The target is the 13 kDa ribonucleoprotein-associated protein from the Colletotrichum destructivum species complex, and the sequence used here may represent one domain of it.

Target sequence: MSDTLVAQIPQSFHHESQEVPGQSYPEPKPAALSDDLGNELYELLLLAFDQDQAVEGTTKVYEAVSNGEAELVVCAADVVRDFALDHVPALCESHGVLHVFVPSRYVLGQRCGFDYSISAATITSHEDSDLAAAINELKEKLQENQSRM

Starting binder, a 94-residue minibinder: NRRRSFSSSELEELAELIAQIIYALMQIVKEIADELLADLGEEKRRKKRERIVNRFLDEAFNIVFGIARIINAGNEERFDPYEVKRRYRRLERQ

Co-folded model of the target and the binder:
Amino acid sequence: MSDTLVAQIPQSFHHESQEVPGQSYPEPKPAALSDDLGNELYELLLLAFDQDQAVEGTTKVYEAVSNGEAELVVCAADVVRDFALDHVPALCESHGVLHVFVPSRYVLGQRCGFDYSISAATITSHEDSDLAAAINELKEKLQENQSRM
Amino acid sequence: NRRRSFSSSELEELAELIAQIIYALMQIVKEIADELLADLGEEKRRKKRERIVNRFLDEAFNIVFGIARIINAGNEERFDPYEVKRRYRRLERQ
Repeated sequence: MSDTLVAQIPQSFHHESQEVPGQSYPEPKPAALSDDLGNELYELLLLAFDQDQAVEGTTKVYEAVSNGEAELVVCAADVVRDFALDHVPALCESHGVLHVFVPSRYVLGQRCGFDYSISAATITSHEDSDLAAAINELKEKLQENQSRM
Repeated sequence: NRRRSFSSSELEELAELIAQIIYALMQIVKEIADELLADLGEEKRRKKRERIVNRFLDEAFNIVFGIARIINAGNEERFDPYEVKRRYRRLERQ
């Protein structure tokens, strides 16, 4: 009898928090984005890429954050084999850069105008950017969303 | 005794070796990209070439971060994957 009951398919690959004596606090789950907030983010990302005010990929994102050029970092939550991506949230926190997670690297790539998936992207700082007000408004909304735990 | 503790100098040699391997591979990637994109207009070629190069570099450095995770799990001295990136960038400038 080989019906090892696969009825118990793992619901997700995300880390589940459990309170077990002797364990450190579990890693916080990324705040869920509403459909509207997610669409605002993707629309701004597309505009930023069109104006050469965004870069994609863990290497370029790392460089932008390290150089103080990153305004907002976006990471895909469905990446399981990207050891470089694991370092990005901590880097953002040490540099005071806001970072958020989106569910799919494929959707992130598509919405940024690429025909391939991307693991991370960032909107960069430009002096004369027409996007500055939109960037700041979105950052405020994202920060409020994260605070509503 | 199966556990090894690499010295600081050994880790520096490893970082240099890995950077040189990545550099050599990236020269091949750039040559292939230039050949594949030869018939495109100059602006499209430049953009696509840059994206190809960056995608390969991301995969290469992801491997480096994986190597660092393995080494640092059991080694007294820390292997710094960012040192590999710095050494790679120095090779690019030559």

The site combines helices and loops. It includes an exposed stretch of the target from Glu56 to Glu63, a patch from Arg81 to His87, and the aromatic residues Phe114 and Tyr116. The binder lays its second helix across this surface and adds contacts from its third. All structures and binding effects described here are computed, and none has been measured.

## Variant 1: Leu17Glu + Ile63Val

This variant scores above the starting design. Binder positions 17, in the first helix, and 63, in the second, make no lasting contact with the target before or after the swaps. One swap introduces a charge and the other shortens a hydrophobic side chain, so they may act through the binder's own fold, but the contacts offer no explanation. Both are carried forward.

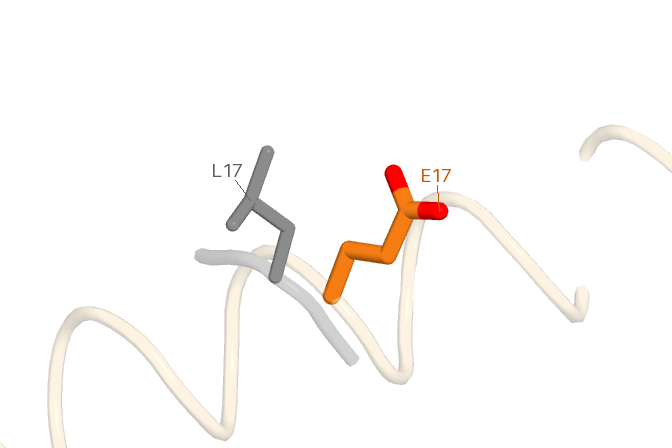
Leu17Glu, with no target residue near enough to draw; in the close-ups, old side chains are gray, new ones orange and target residues blue. Dashes in these pictures mark polar contacts in a single prediction; the description keeps to bonds found in a majority of the models.

## Variant 2: Leu37Phe

Predicted binding is stronger than for the best design so far. Neither leucine nor phenylalanine at this first-helix position touches the target steadily, but a salt bridge appears elsewhere, between binder Arg51 and target Glu56. The larger ring may adjust how the binder's helices sit together. Phe37 is kept.

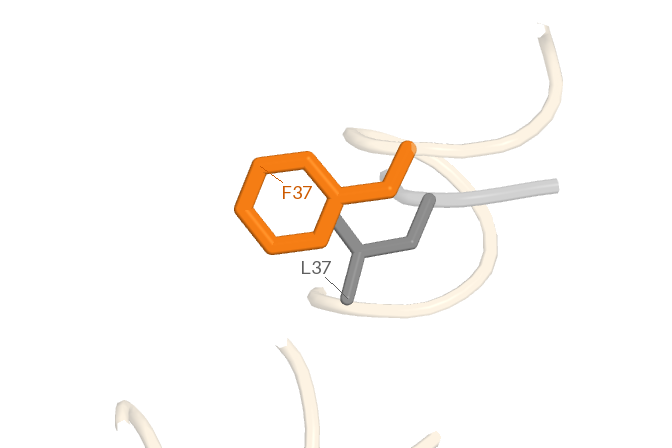
Leu37Phe, with no target residue close enough to be shown.

## Variant 3: Arg55Ile + Phe61Leu

Predicted affinity is much lower, and the binder has no reliable placement on the target. In the best design so far, these second-helix residues both contribute packing: Arg55 against target Tyr116, and Phe61 against target Thr59. Shorter side chains may fail to reach those partners, although the effects of the two swaps cannot be separated. Neither is retained.

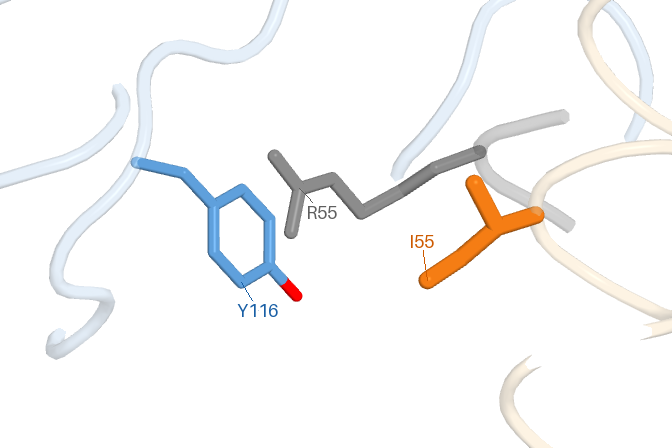
Arg55Ile beside target Tyr116.

## Variant 4: Phe56His

The variant scores far below the best design so far. Binder position 56 lies in the second helix, yet neither residue makes a steady contact with the target, so the interface does not account for the loss. Phenylalanine may support the binder's hydrophobic core in a way that the smaller, more polar histidine cannot. Phe56 stays.

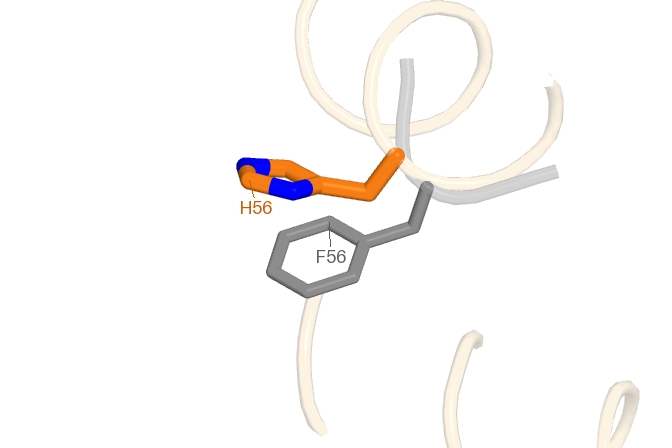
Phe56His, with no target residue within drawing distance.

## Variant 5: Asn54Asp

The modelled interface deteriorates sharply, leaving no dependable pose. Asn54, in the binder's second helix, rests against target Lys60, so aspartate might seem a natural salt-bridge partner. However, target Glu56 is also nearby, and aspartate gives up the amide's ability to donate hydrogen bonds. A neutral polar group may suit this mixture of charges better. The swap is discarded.

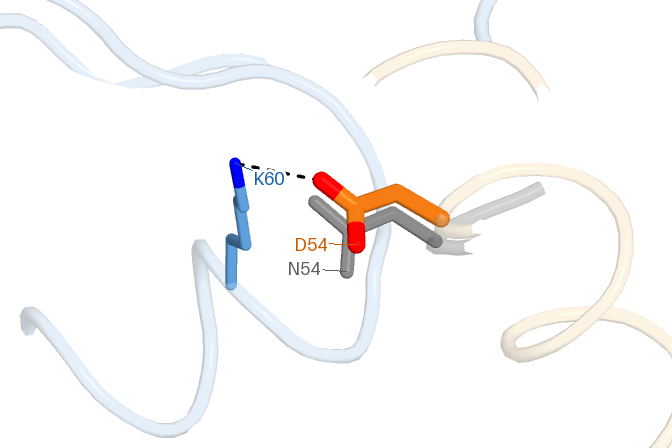
Asn54Asp next to target Lys60.

## Variant 6: Lys47Glu + Arg55Glu + Tyr82Phe + Arg86Phe

Predicted binding is greatly reduced, and the complex cannot be modelled with confidence. In the binder's second helix, the charge reversals remove Lys47, which forms a salt bridge with target Asp52, and Arg55, which lies against target Tyr116. In the third helix, Tyr82 packs against target Tyr62 and Arg86 only grazes it. Placing glutamate near Asp52 is a plausible source of repulsion, but any of the swaps could contribute. All are dropped.

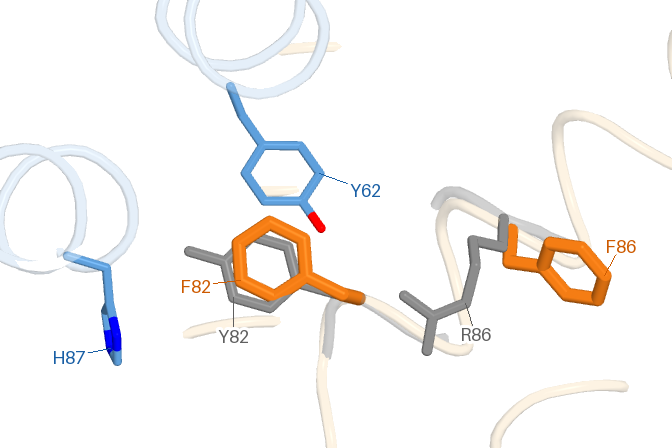
Tyr82Phe + Arg86Phe near target Tyr62 and His87, with the variant superimposed on the earlier design's pose.

## Variant 7: Phe65Gln

Here predicted binding is much weaker. Phe65, in the binder's second helix, sits against target Phe83, Ala84 and His87. Glutamine still reaches Phe83 and Ala84 but loses His87. A flexible polar chain probably covers this largely nonpolar patch less well than a flat ring does, even where the contacts persist. The design keeps Phe65.

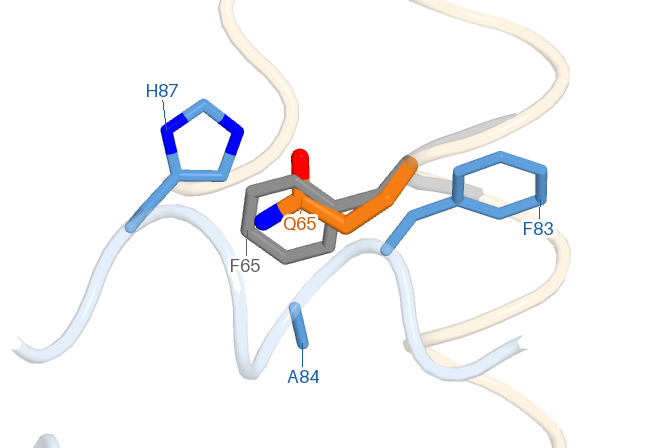
Phe65Gln with target Phe83, Ala84 and His87, the old binder overlaid on the new pose.

## Variant 8: Phe65Gln + Arg86Phe

This pair scores well below the best design so far and yields no trustworthy pose. The binder again loses the ring that meets target Phe83, Ala84 and His87, along with the glancing contact between its Arg86 and target Tyr62. Since Phe65Gln is heavily penalized alone, the result says little about Arg86Phe except that it does not compensate. Neither swap goes forward.

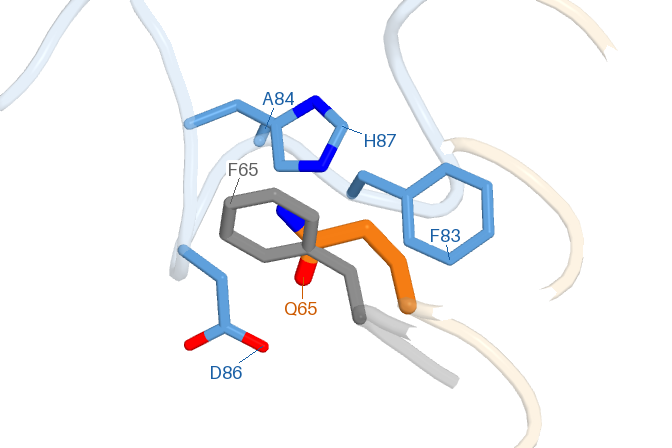
Phe65Gln near target Phe83, Ala84, Asp86 and His87.

## Variant 9: Arg55Lys + Asp58Gly + Asn62Arg + Arg86Asn

Predicted affinity falls steeply, with no reliable binding arrangement. These swaps reach the polar center of the interface. Binder Asp58 lies against target Gly57 and hydrogen-bonds to the backbone of Thr58 and Thr59 and to the Thr59 side chain. Binder Asn62 hydrogen-bonds to the backbone of target Arg81, Phe83 and Ala84 and rests against Asp82.

Backbone hydrogen bonds demand precise geometry, which glycine, with no side chain, and the much longer arginine are unlikely to reproduce. The residues touching target Tyr116 and Tyr62 change too, so no single cause can be assigned. The variant is set aside.

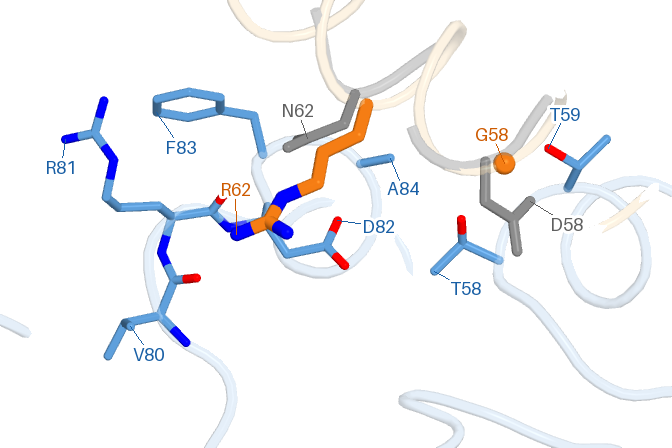
Asn62Arg + Asp58Gly with target Thr58, Thr59 and Val80 through Ala84, the variant placed on the earlier design's pose.

## Variant 10: Asn54Val

Predicted binding is far weaker, and the binder's position becomes uncertain. Valine replaces the amide beside target Lys60 with a branched, nonpolar group that is also less comfortable in a helix. Taken with Asn54Asp, this suggests that the position needs more than a side chain of about the same size, and that being both polar and uncharged matters. Asn54 remains.

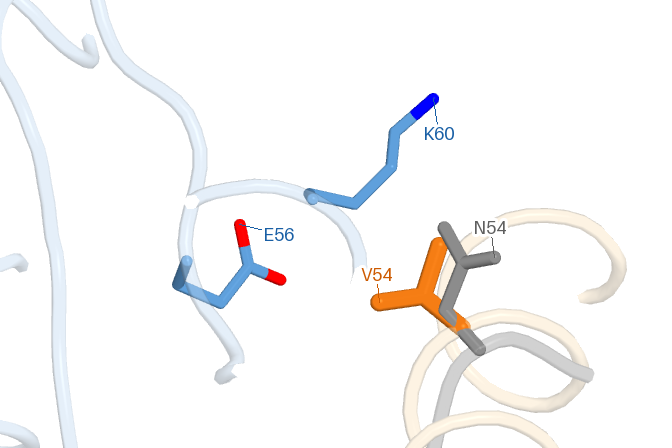
Asn54Val near target Glu56 and Lys60, with the variant overlaid on the earlier design's pose.

## Variant 11: Arg51Tyr + Arg89Phe

The modelled interface deteriorates markedly. Arg51, in the binder's second helix, pairs with target Glu56 and packs against Phe114, whereas tyrosine lies against Tyr116 instead. In the third helix, Phe89 touches target Thr59 and Glu63 but cannot form the salt bridge that Arg89 makes with Glu63.

Neighboring contacts rearrange as well. Binder Arg46 gains a salt bridge to target Asp52, binder Asn54 leaves Lys60 to hydrogen-bond with the backbone and side chain of Glu56, and binder Arg55 loses Tyr116. The new contacts apparently do not make up for those displaced, and both arginines are retained.

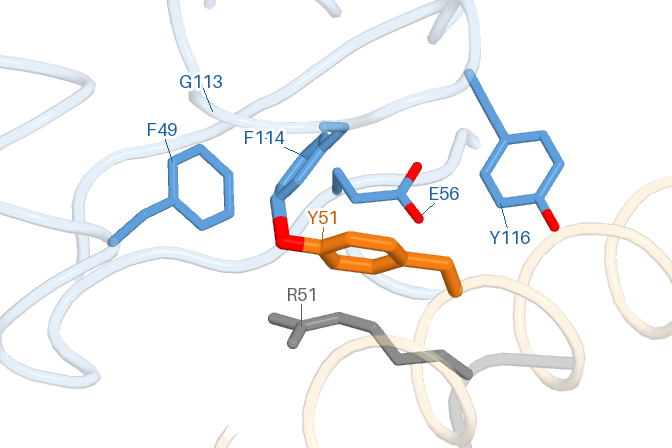
Arg51Tyr among target Phe49, Glu56, Gly113, Phe114 and Tyr116.

## Variant 12: Arg51Lys

Predicted binding is strongly reduced, and no convincing pose emerges. Lysine preserves the positive charge that could pair with target Glu56, so charge alone seems insufficient. Arginine's flat guanidinium group can also lie against an aromatic ring such as target Phe114. Lysine lacks that shape and tyrosine lacks the charge, which may explain why variants carrying either fare poorly. Arg51 stays.

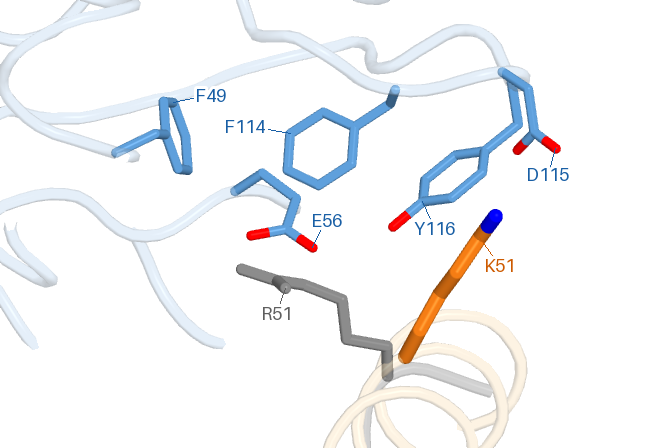
Arg51Lys with target Phe49, Glu56, Phe114, Asp115 and Tyr116, the variant superimposed on the earlier design's pose.

## Variant 13: Lys85Leu

Predicted affinity is much higher. Lys85, in the binder's third helix, packs only against target Tyr62, while leucine fits against Thr59, Tyr62 and Glu63. Its branched side chain probably covers the nonpolar parts of this helical surface without the cost of burying a charge.

Binder Arg86 also gains a hydrogen bond to target Tyr62. The salt bridges from binder Lys47 to target Asp52 and from binder Arg51 to target Glu56 disappear, suggesting that snug packing here can outweigh them. Leu85 joins the best design so far.

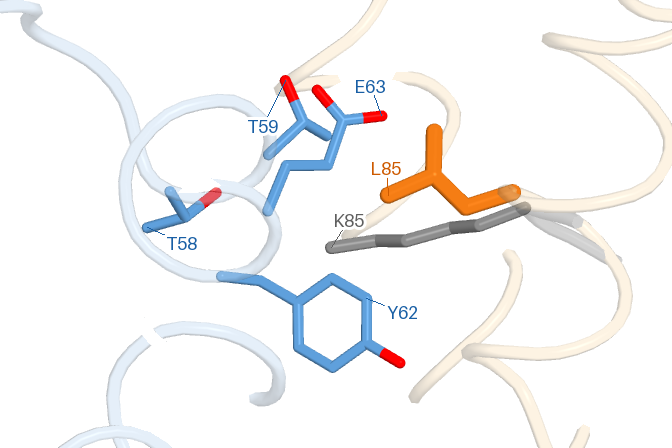
Lys85Leu with target Thr58, Thr59, Tyr62 and Glu63.

## Variant 14: Ser9Ala + Phe61Met + Phe65His + Glu77Val

The variant scores above the best design so far. Binder positions 9, in the first helix, and 77, in a loop, have no steady target contact in either form. Met61 only brushes target Thr59, where Phe61 packs against it, and His65 keeps target Phe83 and Ala84 but loses His87. The salt bridges of binder Lys47 and Arg51 return, while the hydrogen bond from binder Arg86 to target Tyr62 is lost.

Histidine touches the same residues as glutamine does in variant 7, so losing His87 is unlikely to explain that earlier result by itself. Keeping a ring may matter more, although the accompanying swaps could mask a cost. No one swap can be credited, and all four are carried forward.

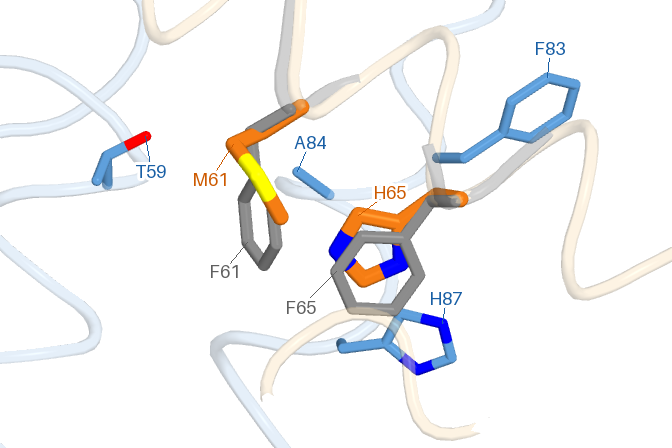
Phe65His + Phe61Met with target Thr59, Phe83, Ala84 and His87, the old binder overlaid on the new pose.

## Variant 15: Glu50Arg + Asp58Glu + His65Pro + Glu76Asn

Predicted binding is much weaker, and the binder cannot be confidently placed. Glu50Arg turns the salt-bridge partner of target Lys60 into a like charge. Asp58Glu lengthens the side chain that fits the target backbone at Thr58 and Thr59. His65Pro removes the ring beside target Phe83 and Ala84 and may distort the binder's second helix, while binder Glu76 has no steady contact to lose. With several plausible causes, the loss cannot be traced to one, and the swaps are rejected.

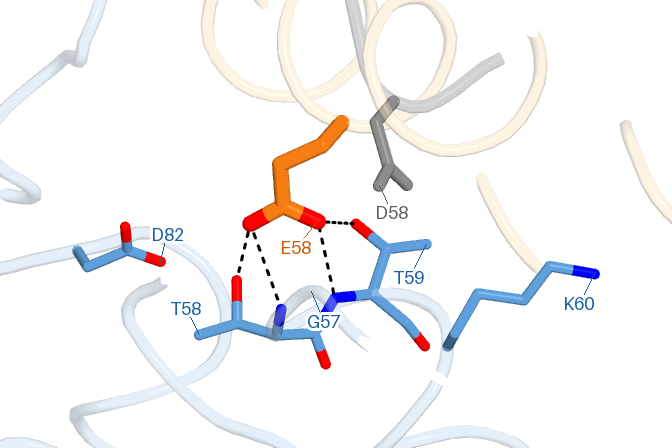
Asp58Glu with target Gly57, Thr58, Thr59, Lys60 and Asp82.

## The resulting design

The best design overall is variant 14, which carries Ser9Ala + Leu17Glu + Leu37Phe + Phe61Met + Ile63Val + Phe65His + Glu77Val + Lys85Leu. It scores far above the starting design, and its interface is predicted with confidence.

Final sequence: NRRRSFSSAELEELAEEIAQIIYALMQIVKEIADELFADLGEEKRRKKRERIVNRFLDEAMNVVHGIARIINAGNEVRFDPYEVLRRYRRLERQ

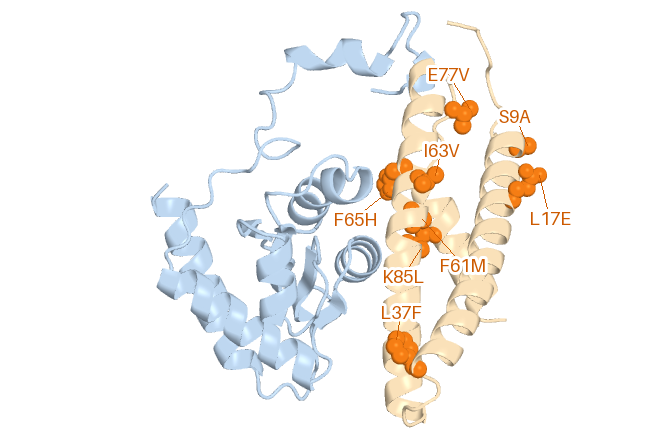
The whole final complex, with the target pale blue, the binder pale orange and side chains that differ from the start shown as orange spheres.

## What the target asks of a binder

The predictions favor a second helix with short polar side chains at its center: Asp58 bonding to target Thr58 and Thr59, Asn62 bonding to the backbone of target Phe83, and a neutral Asn54 beside target Lys60. They favor arginine at binder position 51, between target Glu56 and Phe114, and a ring, phenylalanine or histidine, at position 65 against target Phe83 and Ala84. On the third helix, the clearest predicted gain comes from a hydrophobic leucine at position 85, against target Thr59, Tyr62 and Glu63.

Around these, the favored design pairs binder Lys47 with target Asp52, Glu50 with Lys60, and Arg89 with Glu63, although Arg89 also lies close to the like charge of Lys60. Binder Arg55, Leu57, Arg69 and Tyr82 pack against target Tyr116, Thr59, Phe83 and Tyr62, respectively. None of these surrounding positions is tested alone, nor are Asp58 and Asn62, so their individual importance is inferred.

The predictions argue against lysine at binder position 51, aspartate or valine at 54, glutamine at 65, and histidine at 56, even though that position makes no steady contact with the target. Less directly, they caution against reversing paired charges or resizing the side chains that meet the target's backbone.